The target was eukaryotic translation initiation factor 1b isoform X2, from Bilateria.

Target sequence: MSTIQNLQSFGTEDYIHIRIQQRNGRKTLTTVQGIADDYDKKKLVKAFKKKFACNGTVIEHPEYGEVIQLQGDQRKNICQFLLEVGIVKEEQLKVHGF

Starting antibody Fv, numbered sequentially along each chain: VH: QVKLVESGGGVVQPGRSLRLSCEASGFTFSDFEMHWVRQAPGKGLEWVAVIRSDGSNKYYADSVKGRFTISRDNSKNTVFMQMDSLRAEDTAVYYCHRGDRYSPTRLDYWGQGTLVTVSS VL: DIQMTQSPSTLSASVGDRVTITCRASQSIFARPAWYQQKAGKAPKLLIYKTSTLQSGVPSRFSGSGSETDFTLTISSLQPDDVATYYCQQYHLNKATFGQGTKVEIK

Predicted complex (target, then binder):
């Protein structure tokens, strides 16, 4: 089962890709791809879960590194958080499905 | 076996230019970003520049921005650094190293370095 | 840009001593820094990445820890082969920053 369908272009770009995927059965997932593994994505997810009151996890991909998954449509919340923390610039964000 | 060989260093006067090359072998060069790091004599390491695996994006330390240009030719497995308007403070051994596209601080293979000396 | 400040600048210890080197970032960005060893006349060698993951071939007496702004490299039992200069490194907004280095000597 793959919940991350757009990983094939991931990893050669400076862009951080924020996507939604709606699974059968109505629940939306938000994925975040492209944050370097040198950032602690497990602690990021912990902060996201607390601030957004959602479930989340980090998936490790052998070729593309760590990918964040959050329950719900968290695209706006993630963008605001990453910009406020200062680990991305606005021009790096690619938000899909708007 | 991964191998990185820097060349193009030498002695030049301030204000002049040099072009460094780093030739890679033993891995799929086009899968990796490439970095330059320098070390002035008796000093610590200073990161200089990075270029993404496909050449699309380049980033520089503030100390060299506008004077140095990193580039790559994936068909020749080579990364370059054009250094213009050289200053005495650019005197250093210059190392190339590959970076993991997902973990850019994991600099697991380094060349032996090439010395650049800028003096009148 | 993030500043990385290492301490101490120079450290002298006896063989078998526990040695701790610290690296402090000027701000917290959820980073997982790397540590490098450089012996005189040689290129640097990666020891630890992602704060605490040992690179292949690195002796288990090396360990890394820390979070937020304060990170440490520990050598549990200093050996003569560990005489070197050690650097921390952090990545931020597509730029890398090294600490100024810590020279480790045997008394």
């Amino acid at each position: 089962m793959s919940t991350i369908q757009n990983l094939q272009s991931f990893g050669t770009e400076d862009y951080i890709h924020i996507r939604i995927q709606q699974r059968n059965g109505r629940k939306t997932l938000t994925t975040v791809q492209g944050i370097a593994d040198d950032y602690d994505k497990k602690k990021l997810v912990k902060a996201f879960k607390k601030k957004f009151a959602c479930n989340g996890t980090v998936i490790e991909h052998p070729e593309y590194g760590e990918v964040i998954q959050l329950q719900g449509d968290q695209r706006k919340n993630i963008c605001q958080f990453l910009l406020e923390v200062g680990i991305v610039k606005e021009e790096q964000l690619k938000v899909h499905g708007f | 076996q991964v191998k990185l060989v820097e060349s193009g260093g030498g002695v030049v006067q301030p204000g002049r230019s040099l072009r460094l090359s780093c030739e890679a072998s033993g891995f799929t060069f086009s899968d990796f970003e490439m970095h330059w790091v320098r070390q002035a004599p008796g000093k610590g390491l200073e990161w200089v520049a990075v270029i993404r695996s496909d050449g699309s994006n380049k980033y520089y330390a503030d100390s060299v921005k506008g004077r140095f240009t990193i580039s790559r030719d994936n068909s020749k497995n080579t990364v370059f650094m054009q250094m213009d308007s050289l200053r005495a403070e650019d005197t250093a051994v210059y190392y190339c190293h590959r970076g993991d596209r997902y973990s850019p601080t994991r600099l697991d293979y380094w060349g032996q370095g090439t010395l650049v000396t800028v003096s009148s | 840009d993030i500043q990385m400040t290492q301490s101490p600048s120079t450290l002298s210890a006896s063989v078998g001593d526990r040695v701790t080197i610290t690296c402090r970032a000027s701000q917290s960005i959820f980073a997982r820094p790397a540590w490098y060893q450089q012996k005189a006349g040689k290129a640097p060698k990666l020891l630890i990445y992602k704060t605490s993951t040992l690179q292949s071939g690195v002796p288990s007496r090396f360990s890394g820890s820390g979070s937020e702004t304060d990170f440490t490299l520990t050598i549990s039992s200093l050996q003569p082969d560990d005489v070197a200069t050690y650097y921390c490194q952090q990545y931020h907004l597509n730029k890398a920053t090294f600490g100024q280095g810590t020279k480790v000597e045997i008394k």

Every structure and binding outcome here came from computed models of the complex, and none was measured.

## Step 1: Two CDR-H3 positions

We began with H:p.Arg101Asn + H:p.Ser103Lys, where H: and L: mark the binder's heavy and light chains and unprefixed residues belong to the target. H:Arg101 had no consistent partner, while H:Ser103 hydrogen-bonded to Asp38.

Computed binding went down sharply, and no reliable complex emerged. Losing the serine's bond may have contributed. The starting design stayed.

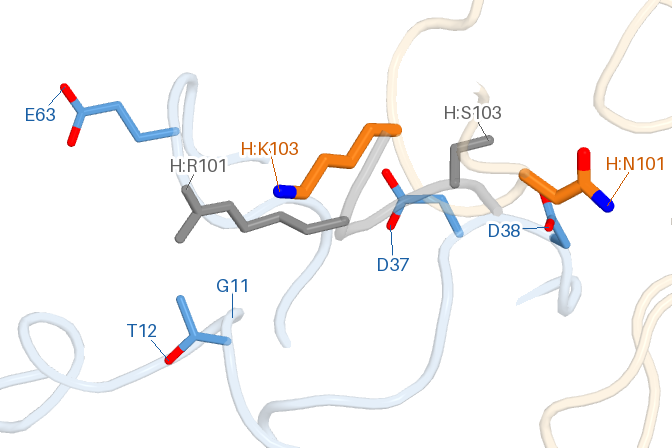
H:p.Arg101Asn + H:p.Ser103Lys overlaid on the earlier pose, with old side chains gray, new ones orange and target residues, including Asp37 and Asp38, blue. In every panel, a dashed line is a polar contact in that particular model; only those that persist from model to model count as bonds in the text.

## Step 2: Both CDR3 loops

Next came H:p.Thr105Phe + L:p.Asn94Gly. H:Thr105 held Asp38 through backbone and side-chain hydrogen bonds, while L:Asn94 only grazed Asp14 and Gln92.

The pair was predicted to weaken binding greatly, leaving no convincing pose. Phenylalanine, bulky and lacking a hydroxyl, was probably a poor partner for Asp38.

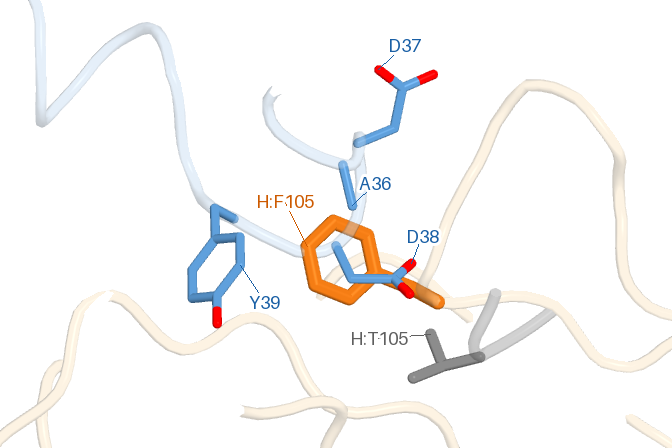
H:p.Thr105Phe overlaid on the earlier pose, near Asp37, Asp38 and Tyr39.

## Step 3: A threonine and two rings

In H:p.Thr105Val + L:p.Phe30Val + L:p.Tyr91Ser, the same threonine changed alongside two aromatics. L:Phe30 nestled against Lys43, Leu44, Ala47, Phe81 and Val85, its backbone bonded to that of Asp40. L:Tyr91 touched Ala36.

This was expected to be a much weaker binder, and its placement was uncertain. The valines plausibly cost a bond to Asp38 and left a largely hydrophobic helical patch underfilled.

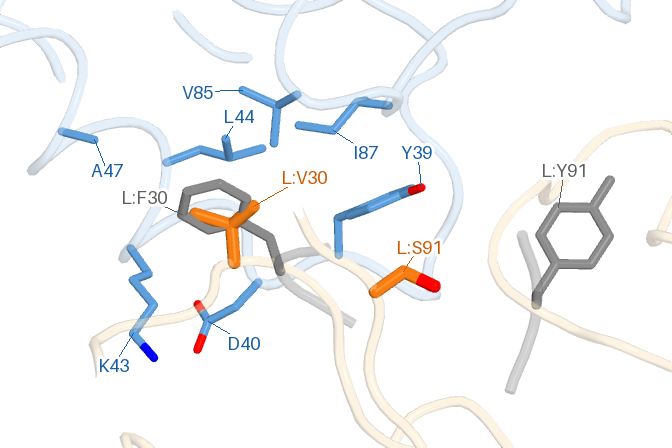
L:p.Phe30Val + L:p.Tyr91Ser, with Tyr39, Leu44 and Val85.

## Step 4: Acids in CDR-H3

H:p.Arg101Glu + H:p.Ser103Asp revisited the unengaged arginine and the serine bonded to Asp38.

Computed binding went down steeply, with no dependable pose. The added carboxylates were likely repelled by Asp37 and Asp38.

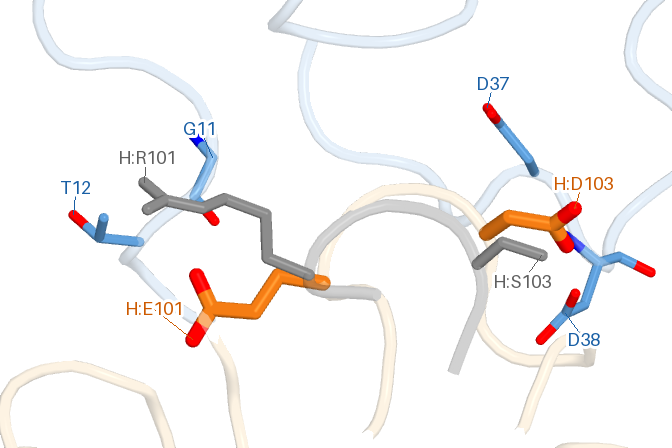
H:p.Arg101Glu + H:p.Ser103Asp overlaid on the earlier pose, with Thr12, Asp37 and Asp38.

## Step 5: Across three loops

Then came H:p.Arg52Trp + H:p.Tyr59His + L:p.Phe30Leu + L:p.Lys50Asn. Asp14 had a salt bridge with H:Arg52 and a hydrogen bond with H:Tyr59. L:Phe30 covered the helical patch, and L:Lys50 paired with Asp37.

The set was predicted to weaken binding severely. There was no trustworthy complex to inspect, but removing two salt bridges offered a plausible explanation.

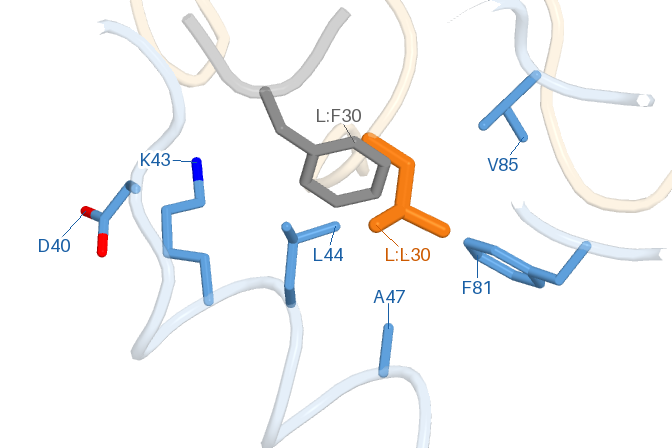
L:p.Phe30Leu, with Leu44, Ala47, Phe81 and Val85.

## Step 6: Partners of two aspartates

H:p.Tyr59Ile + L:p.Lys50Ser replaced just the tyrosine bonded to Asp14 and the lysine paired with Asp37.

Computed binding went down, and the pose was again unresolved. Isoleucine cannot offer a side-chain hydrogen bond, nor serine a charge, so both aspartates probably lost support.

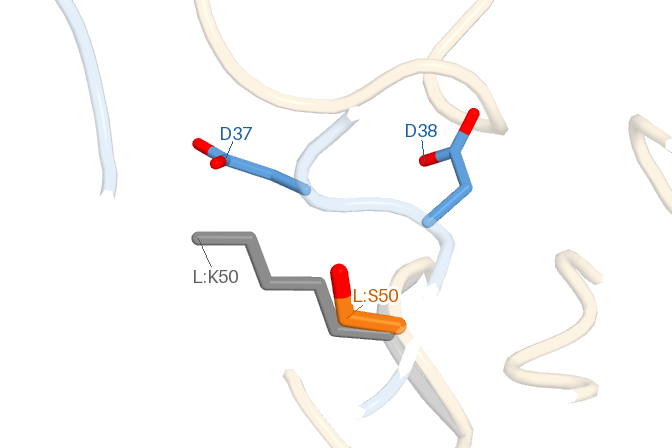
L:p.Lys50Ser overlaid on the earlier pose, beside Asp37 and Asp38.

## Step 7: CDR-H2 and the light chain

This step combined H:p.Asp54Leu + H:p.Ser56Asn + L:p.Arg32Ala + L:p.Tyr91Asp. H:Asp54 sat near the like-charged Glu13, which H:Ser56 brushed, and L:Tyr91 touched Ala36. L:Arg32 bonded to the backbone from Asp37 to Tyr39 and paired with Glu66, though close to Lys41.

The variant was expected to be a weaker binder and could not be placed reliably. Alanine presumably gave up the arginine's reach, while L:Asp91 brought negative charge toward an acidic loop.

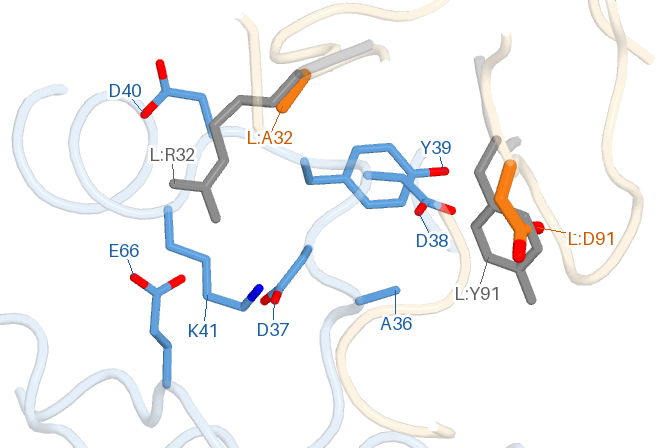
L:p.Arg32Ala + L:p.Tyr91Asp, with Ala36 through Lys41 and Glu66.

## Step 8: Rearranging aromatics

Next was H:p.Tyr102Asp + L:p.Ile29Tyr + L:p.Phe30Ala + L:p.Leu93Val. H:Tyr102 lay along Glu63 to Gly65, L:Ile29 touched Tyr39 and Ile87, L:Phe30 filled the helical patch, and L:Leu93 met Ile87 to Lys89.

Computed binding was about unchanged, so the starting design remained the best design so far. H:Asp102 kept only a backbone bond to Asp37, and L:Val93 touched only Lys89. However, L:Tyr29 now covered Leu44, Phe81 and Val85, suggesting that a neighbouring ring could stand in for the missing phenylalanine.

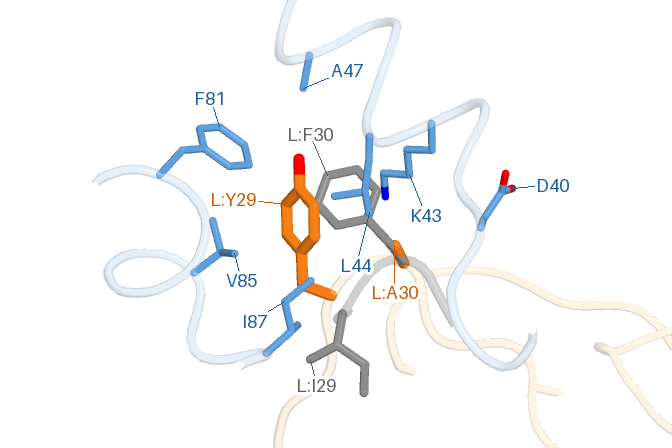
L:p.Phe30Ala + L:p.Ile29Tyr, with Leu44, Phe81 and Val85.

## Step 9: Glycine out, glycine in

In H:p.Gly99Lys + H:p.Tyr102Gly, the old glycine had no lasting contact. The tyrosine lay along Glu63 to Gly65 and shared a backbone bond with Asp37.

The pair was predicted to strengthen binding and became the best design so far. H:Lys99 formed a salt bridge with Asp38, while H:Gly102 merely skimmed Asp37. The binder shifted, so that H:Ser53 bonded to Asp14 and H:Arg52 lost its bridge there. The new charge pair may have driven the gain, perhaps helped by a more flexible loop.

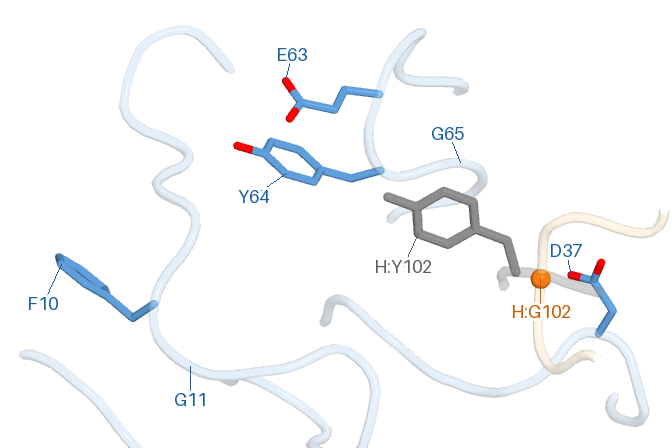
H:p.Tyr102Gly, with Asp37, Glu63, Tyr64 and Gly65.

## Step 10: Two arginines and a proline

Onto that design went H:p.Arg52Lys + H:p.Pro104Ser + L:p.Arg32Tyr. H:Arg52 rested against Asp14, H:Pro104 grazed Asp37, and L:Arg32 bonded along the Asp37 to Tyr39 backbone near Lys41.

Computed binding went up, and all three were carried forward. The new heavy-chain residues made much the same contacts as before. L:Tyr32 kept the backbone bond to Asp38 and lay against Asp38 to Asp40, while H:Arg101 gained a salt bridge with Glu13. That bridge and reduced repulsion from Lys41 could both have helped.

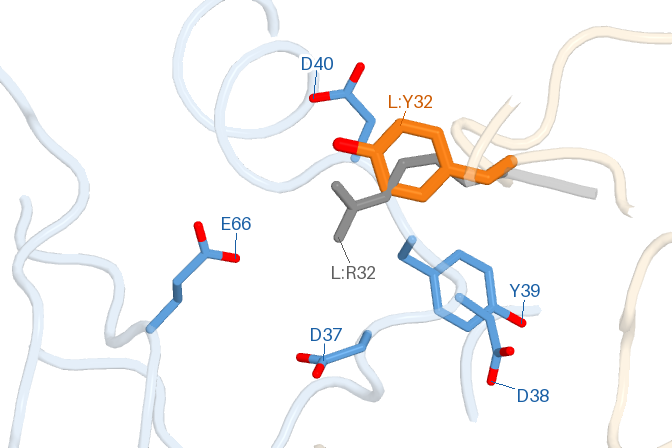
L:p.Arg32Tyr, with Asp37 through Asp40 and Glu66.

## Step 11: Relocating a charge

Then came H:p.Lys99Asn + H:p.Ser104Arg + L:p.Phe30Ile + L:p.Leu93His. H:Lys99 paired with Asp38, H:Ser104 brushed Asp37, L:Phe30 occupied the helical patch, and L:Leu93 met Gly86 and Lys89.

This was expected to be a far weaker binder, with no credible pose. Surrendering the salt bridge and the ring together was the likely cost.

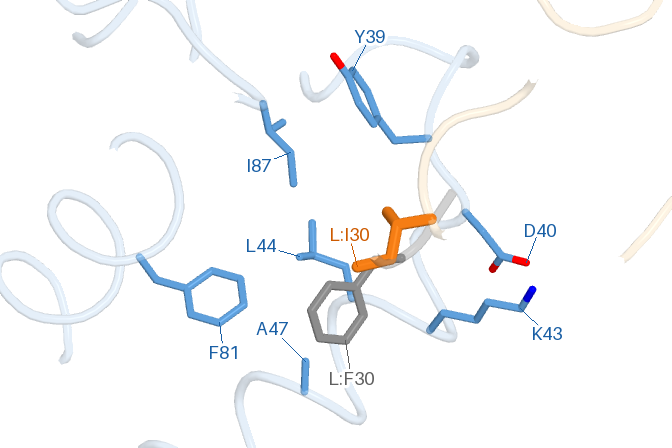
L:p.Phe30Ile, with Lys43, Leu44, Ala47 and Phe81.

## Step 12: Polar exchanges

The mutations were H:p.Ser53Ala + H:p.Asn57Arg + H:p.Arg101Lys + L:p.Leu93Asn. H:Ser53 bonded to Asp14, H:Asn57 skimmed Glu91 and Gln92, H:Arg101 paired with Glu13, and L:Leu93 touched Gly86 and Lys89.

Predicted binding held roughly level, and the set was not kept. H:Ala53 let go of Asp14, but H:Arg57 reached that residue's backbone, H:Lys101 preserved the bridge, and L:Asn93 bonded to Tyr39 and Lys89. Gains and losses apparently cancelled.

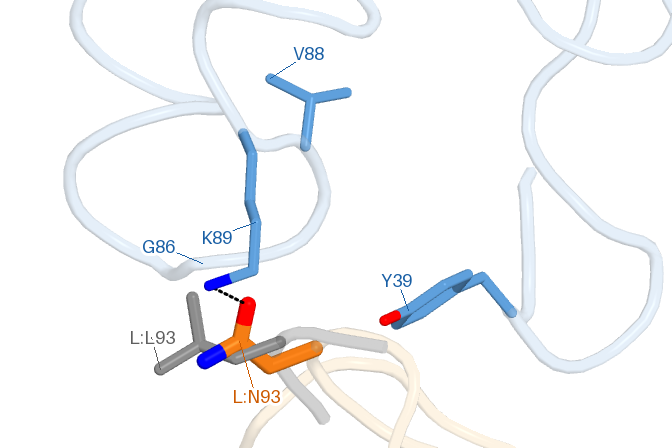
L:p.Leu93Asn, with Tyr39, Gly86, Val88 and Lys89.

## Step 13: Four separate loops

Next came H:p.Ser53Glu + H:p.Ser103His + L:p.Tyr32Phe + L:p.Asn94Gln. H:Ser53 bonded to Asp14, H:Ser103 now only grazed Asp37, L:Tyr32 lined Asp38 to Asp40, and L:Asn94 bonded to Gln92.

The combination was predicted to weaken binding. L:Phe32 kept the tyrosine's contacts, H:His103 remained peripheral, and L:Gln94 touched Gln92 without the bond. The likeliest culprit was H:Glu53, which traded hydrogen bonds for a negative charge beside Glu13 and Asp14.

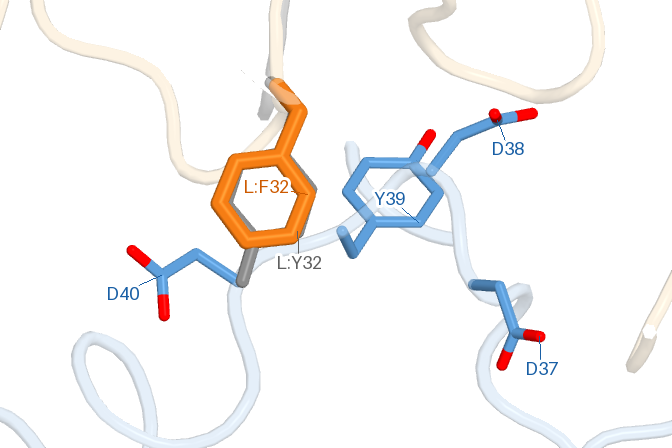
L:p.Tyr32Phe, with Asp37 through Asp40.

## Step 14: Two tyrosines and their companions

In H:p.Tyr59Asp + H:p.Gly102Asn + L:p.Ile29Val + L:p.Tyr91Phe, the heavy-chain tyrosine had touched Lys89 and bonded to Glu91. H:Gly102 skimmed Asp37, L:Ile29 met Val85, and L:Tyr91 leaned on Asp38.

Computed binding hardly moved, and the best design so far stood. H:Asp59 formed a salt bridge with Lys89, and the other three kept their partners. Hydrogen bonds lost at Asp14 may have offset the bridge.

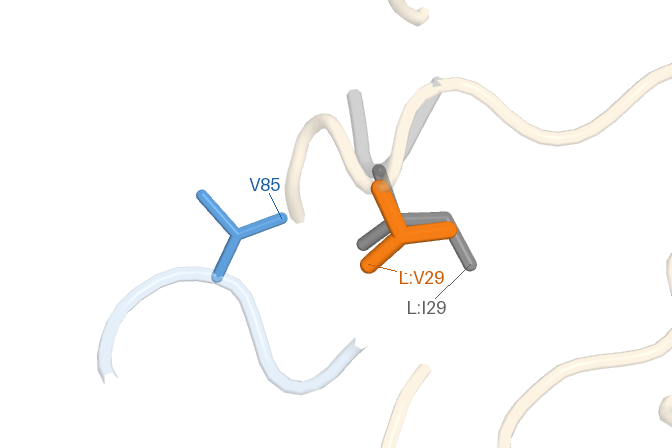
L:p.Ile29Val beside Val85.

## Step 15: The CDR-L1 rings

H:p.Arg106Ile + L:p.Phe30Tyr + L:p.Tyr32Pro changed an arginine with no regular contact, the ring on the helical patch, and the tyrosine whose backbone bonded to Asp38.

Computed binding went down heavily, and no clear pose remained. Proline lacks a backbone amide hydrogen and may have disrupted the pairing with Asp38. The added hydroxyl at L:30 may also have suited the patch poorly.

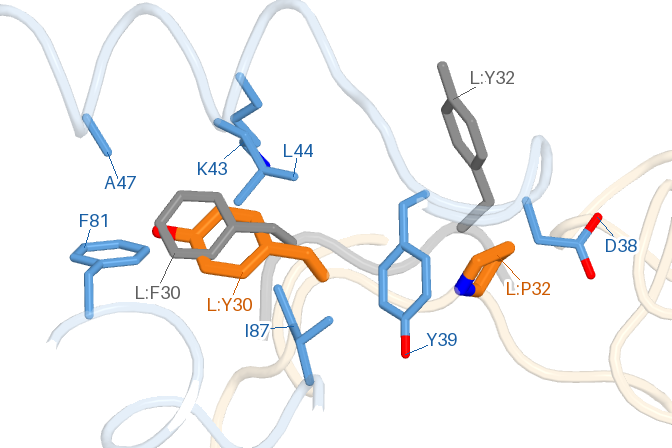
L:p.Phe30Tyr + L:p.Tyr32Pro, with Asp38, Tyr39, Leu44 and Phe81.

## Step 16: CDR-H2 and both CDR3 loops

This step brought H:p.Ser53Arg + H:p.Thr105Ser + L:p.Tyr91Phe + L:p.Asn94Gly. H:Ser53 bonded to Asp14, H:Thr105 no longer had a stable partner, L:Tyr91 leaned on Asp38, and L:Asn94 bonded to Gln92.

The result was expected to be a stronger binder and became the best design so far. In a shifted pose, H:Arg53 formed a salt bridge with Glu13, and H:Lys52 gained one with Asp14. H:Ser105 hydrogen-bonded to Asp38, L:Phe91 stayed against it, and L:Gly94 disengaged. Better pairing with the acidic residues probably helped, though no mutation was tested alone.

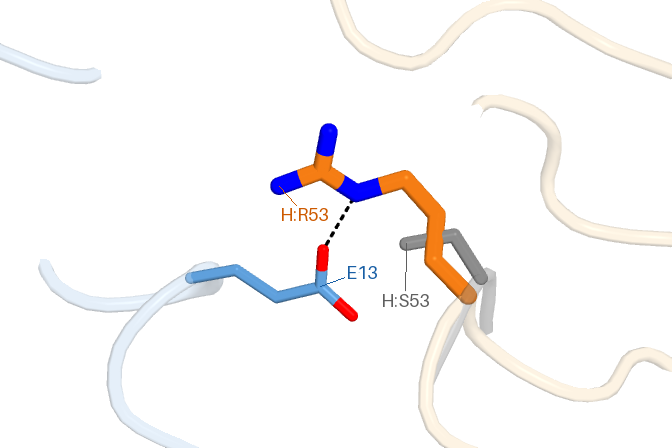
H:p.Ser53Arg beside Glu13, with the old binder overlaid on the new pose.

## Step 17: Around the rim and the patch

Then came H:p.Asn57Gly + H:p.Gly102Asp + L:p.Phe30Tyr + L:p.Ala31Asn. H:Asn57 now touched Phe10 and bonded to Gly11 and Asp14. H:Gly102 grazed Asp37, L:Phe30 covered the patch, and L:Ala31 met Tyr39.

The set was predicted to weaken binding greatly. H:Gly57 lost the hydrogen bonds, and H:Asp102 sat near the like-charged Asp37, both plausible costs. L:Tyr30 and L:Asn31 kept their predecessors' contacts, which therefore revealed no penalty at those positions.

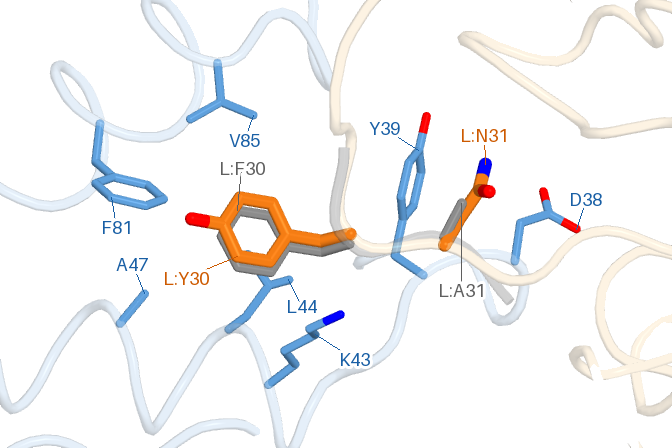
L:p.Phe30Tyr + L:p.Ala31Asn, with Tyr39, Leu44, Phe81 and Val85.

## Step 18: Glutamate and tryptophan

H:p.Ser103Glu + L:p.Phe30Trp replaced a serine that brushed Asp37 and the phenylalanine on the helical patch.

Computed binding went down. L:Trp30 retained Lys43, Leu44 and Ala47 but lost Phe81 and Val85, suggesting that the larger ring fitted less well. H:Glu103 scarcely reached Asp38, although its charge may have been unwelcome there.

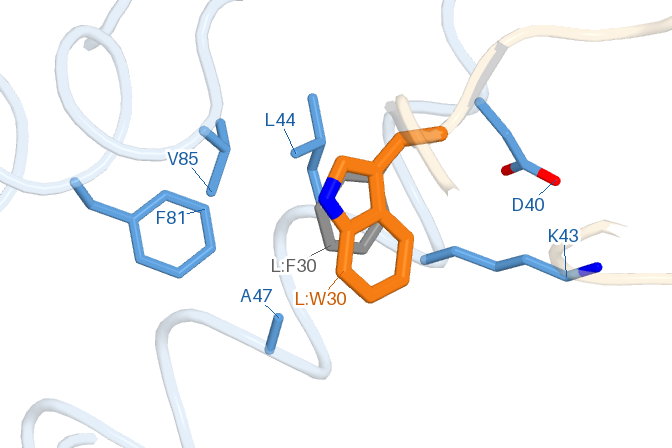
L:p.Phe30Trp, with Lys43, Leu44, Ala47, Phe81 and Val85.

## What the predictions favored

The best design overall came from step 16 and also carried the mutations of steps 9 and 10. It was expected to be a far stronger binder than the start, and its interface was modelled with confidence.

Its sequence was: VH: QVKLVESGGGVVQPGRSLRLSCEASGFTFSDFEMHWVRQAPGKGLEWVAVIKRDGSNKYYADSVKGRFTISRDNSKNTVFMQMDSLRAEDTAVYYCHRKDRGSSSRLDYWGQGTLVTVSS VL: DIQMTQSPSTLSASVGDRVTITCRASQSIFAYPAWYQQKAGKAPKLLIYKTSTLQSGVPSRFSGSGSETDFTLTISSLQPDDVATYYCQQFHLGKATFGQGTKVEIK

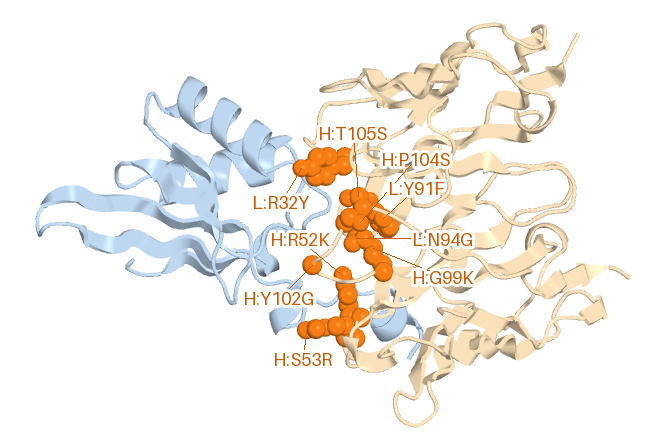
The whole final complex, with the target pale blue, the binder pale orange and side chains that differ from the start as orange spheres.

So what did this target want? Mutations always came in groups, so the lessons for single positions remained inferences.

First, the predictions favored positive charges and hydrogen-bond donors facing two acidic sites. H:Arg53 and H:Arg101 paired with Glu13, while H:Lys52, H:Asn57 and H:Tyr59 held Asp14. At Asp38, the favored partners were a lysine at H:99 and a small hydroxyl side chain at H:105.

Second, they favored an aromatic ring on Leu44, Phe81 and Val85. Phenylalanine at L:30 supplied it, and the only replacement that held predicted binding level came with a tyrosine at L:29 covering the same patch. Nearby, uncharged rings at L:32 and L:91 suited the Asp38 loop, and the aliphatic L:Ile29 and L:Leu93 covered Ile87. Backbone bonds from L:30 to Asp40 and from L:32 to Asp38 tied CDR-L1 to the target.

Finally, the predictions argued against adding acids near Glu13, Asp14, Asp37 or Asp38, or removing those residues' partners without compensation. They also disfavored designs with proline at L:32, a hydrophobic residue at H:105, a larger residue in place of H:Ser103, or no well-fitting ring on the helical patch.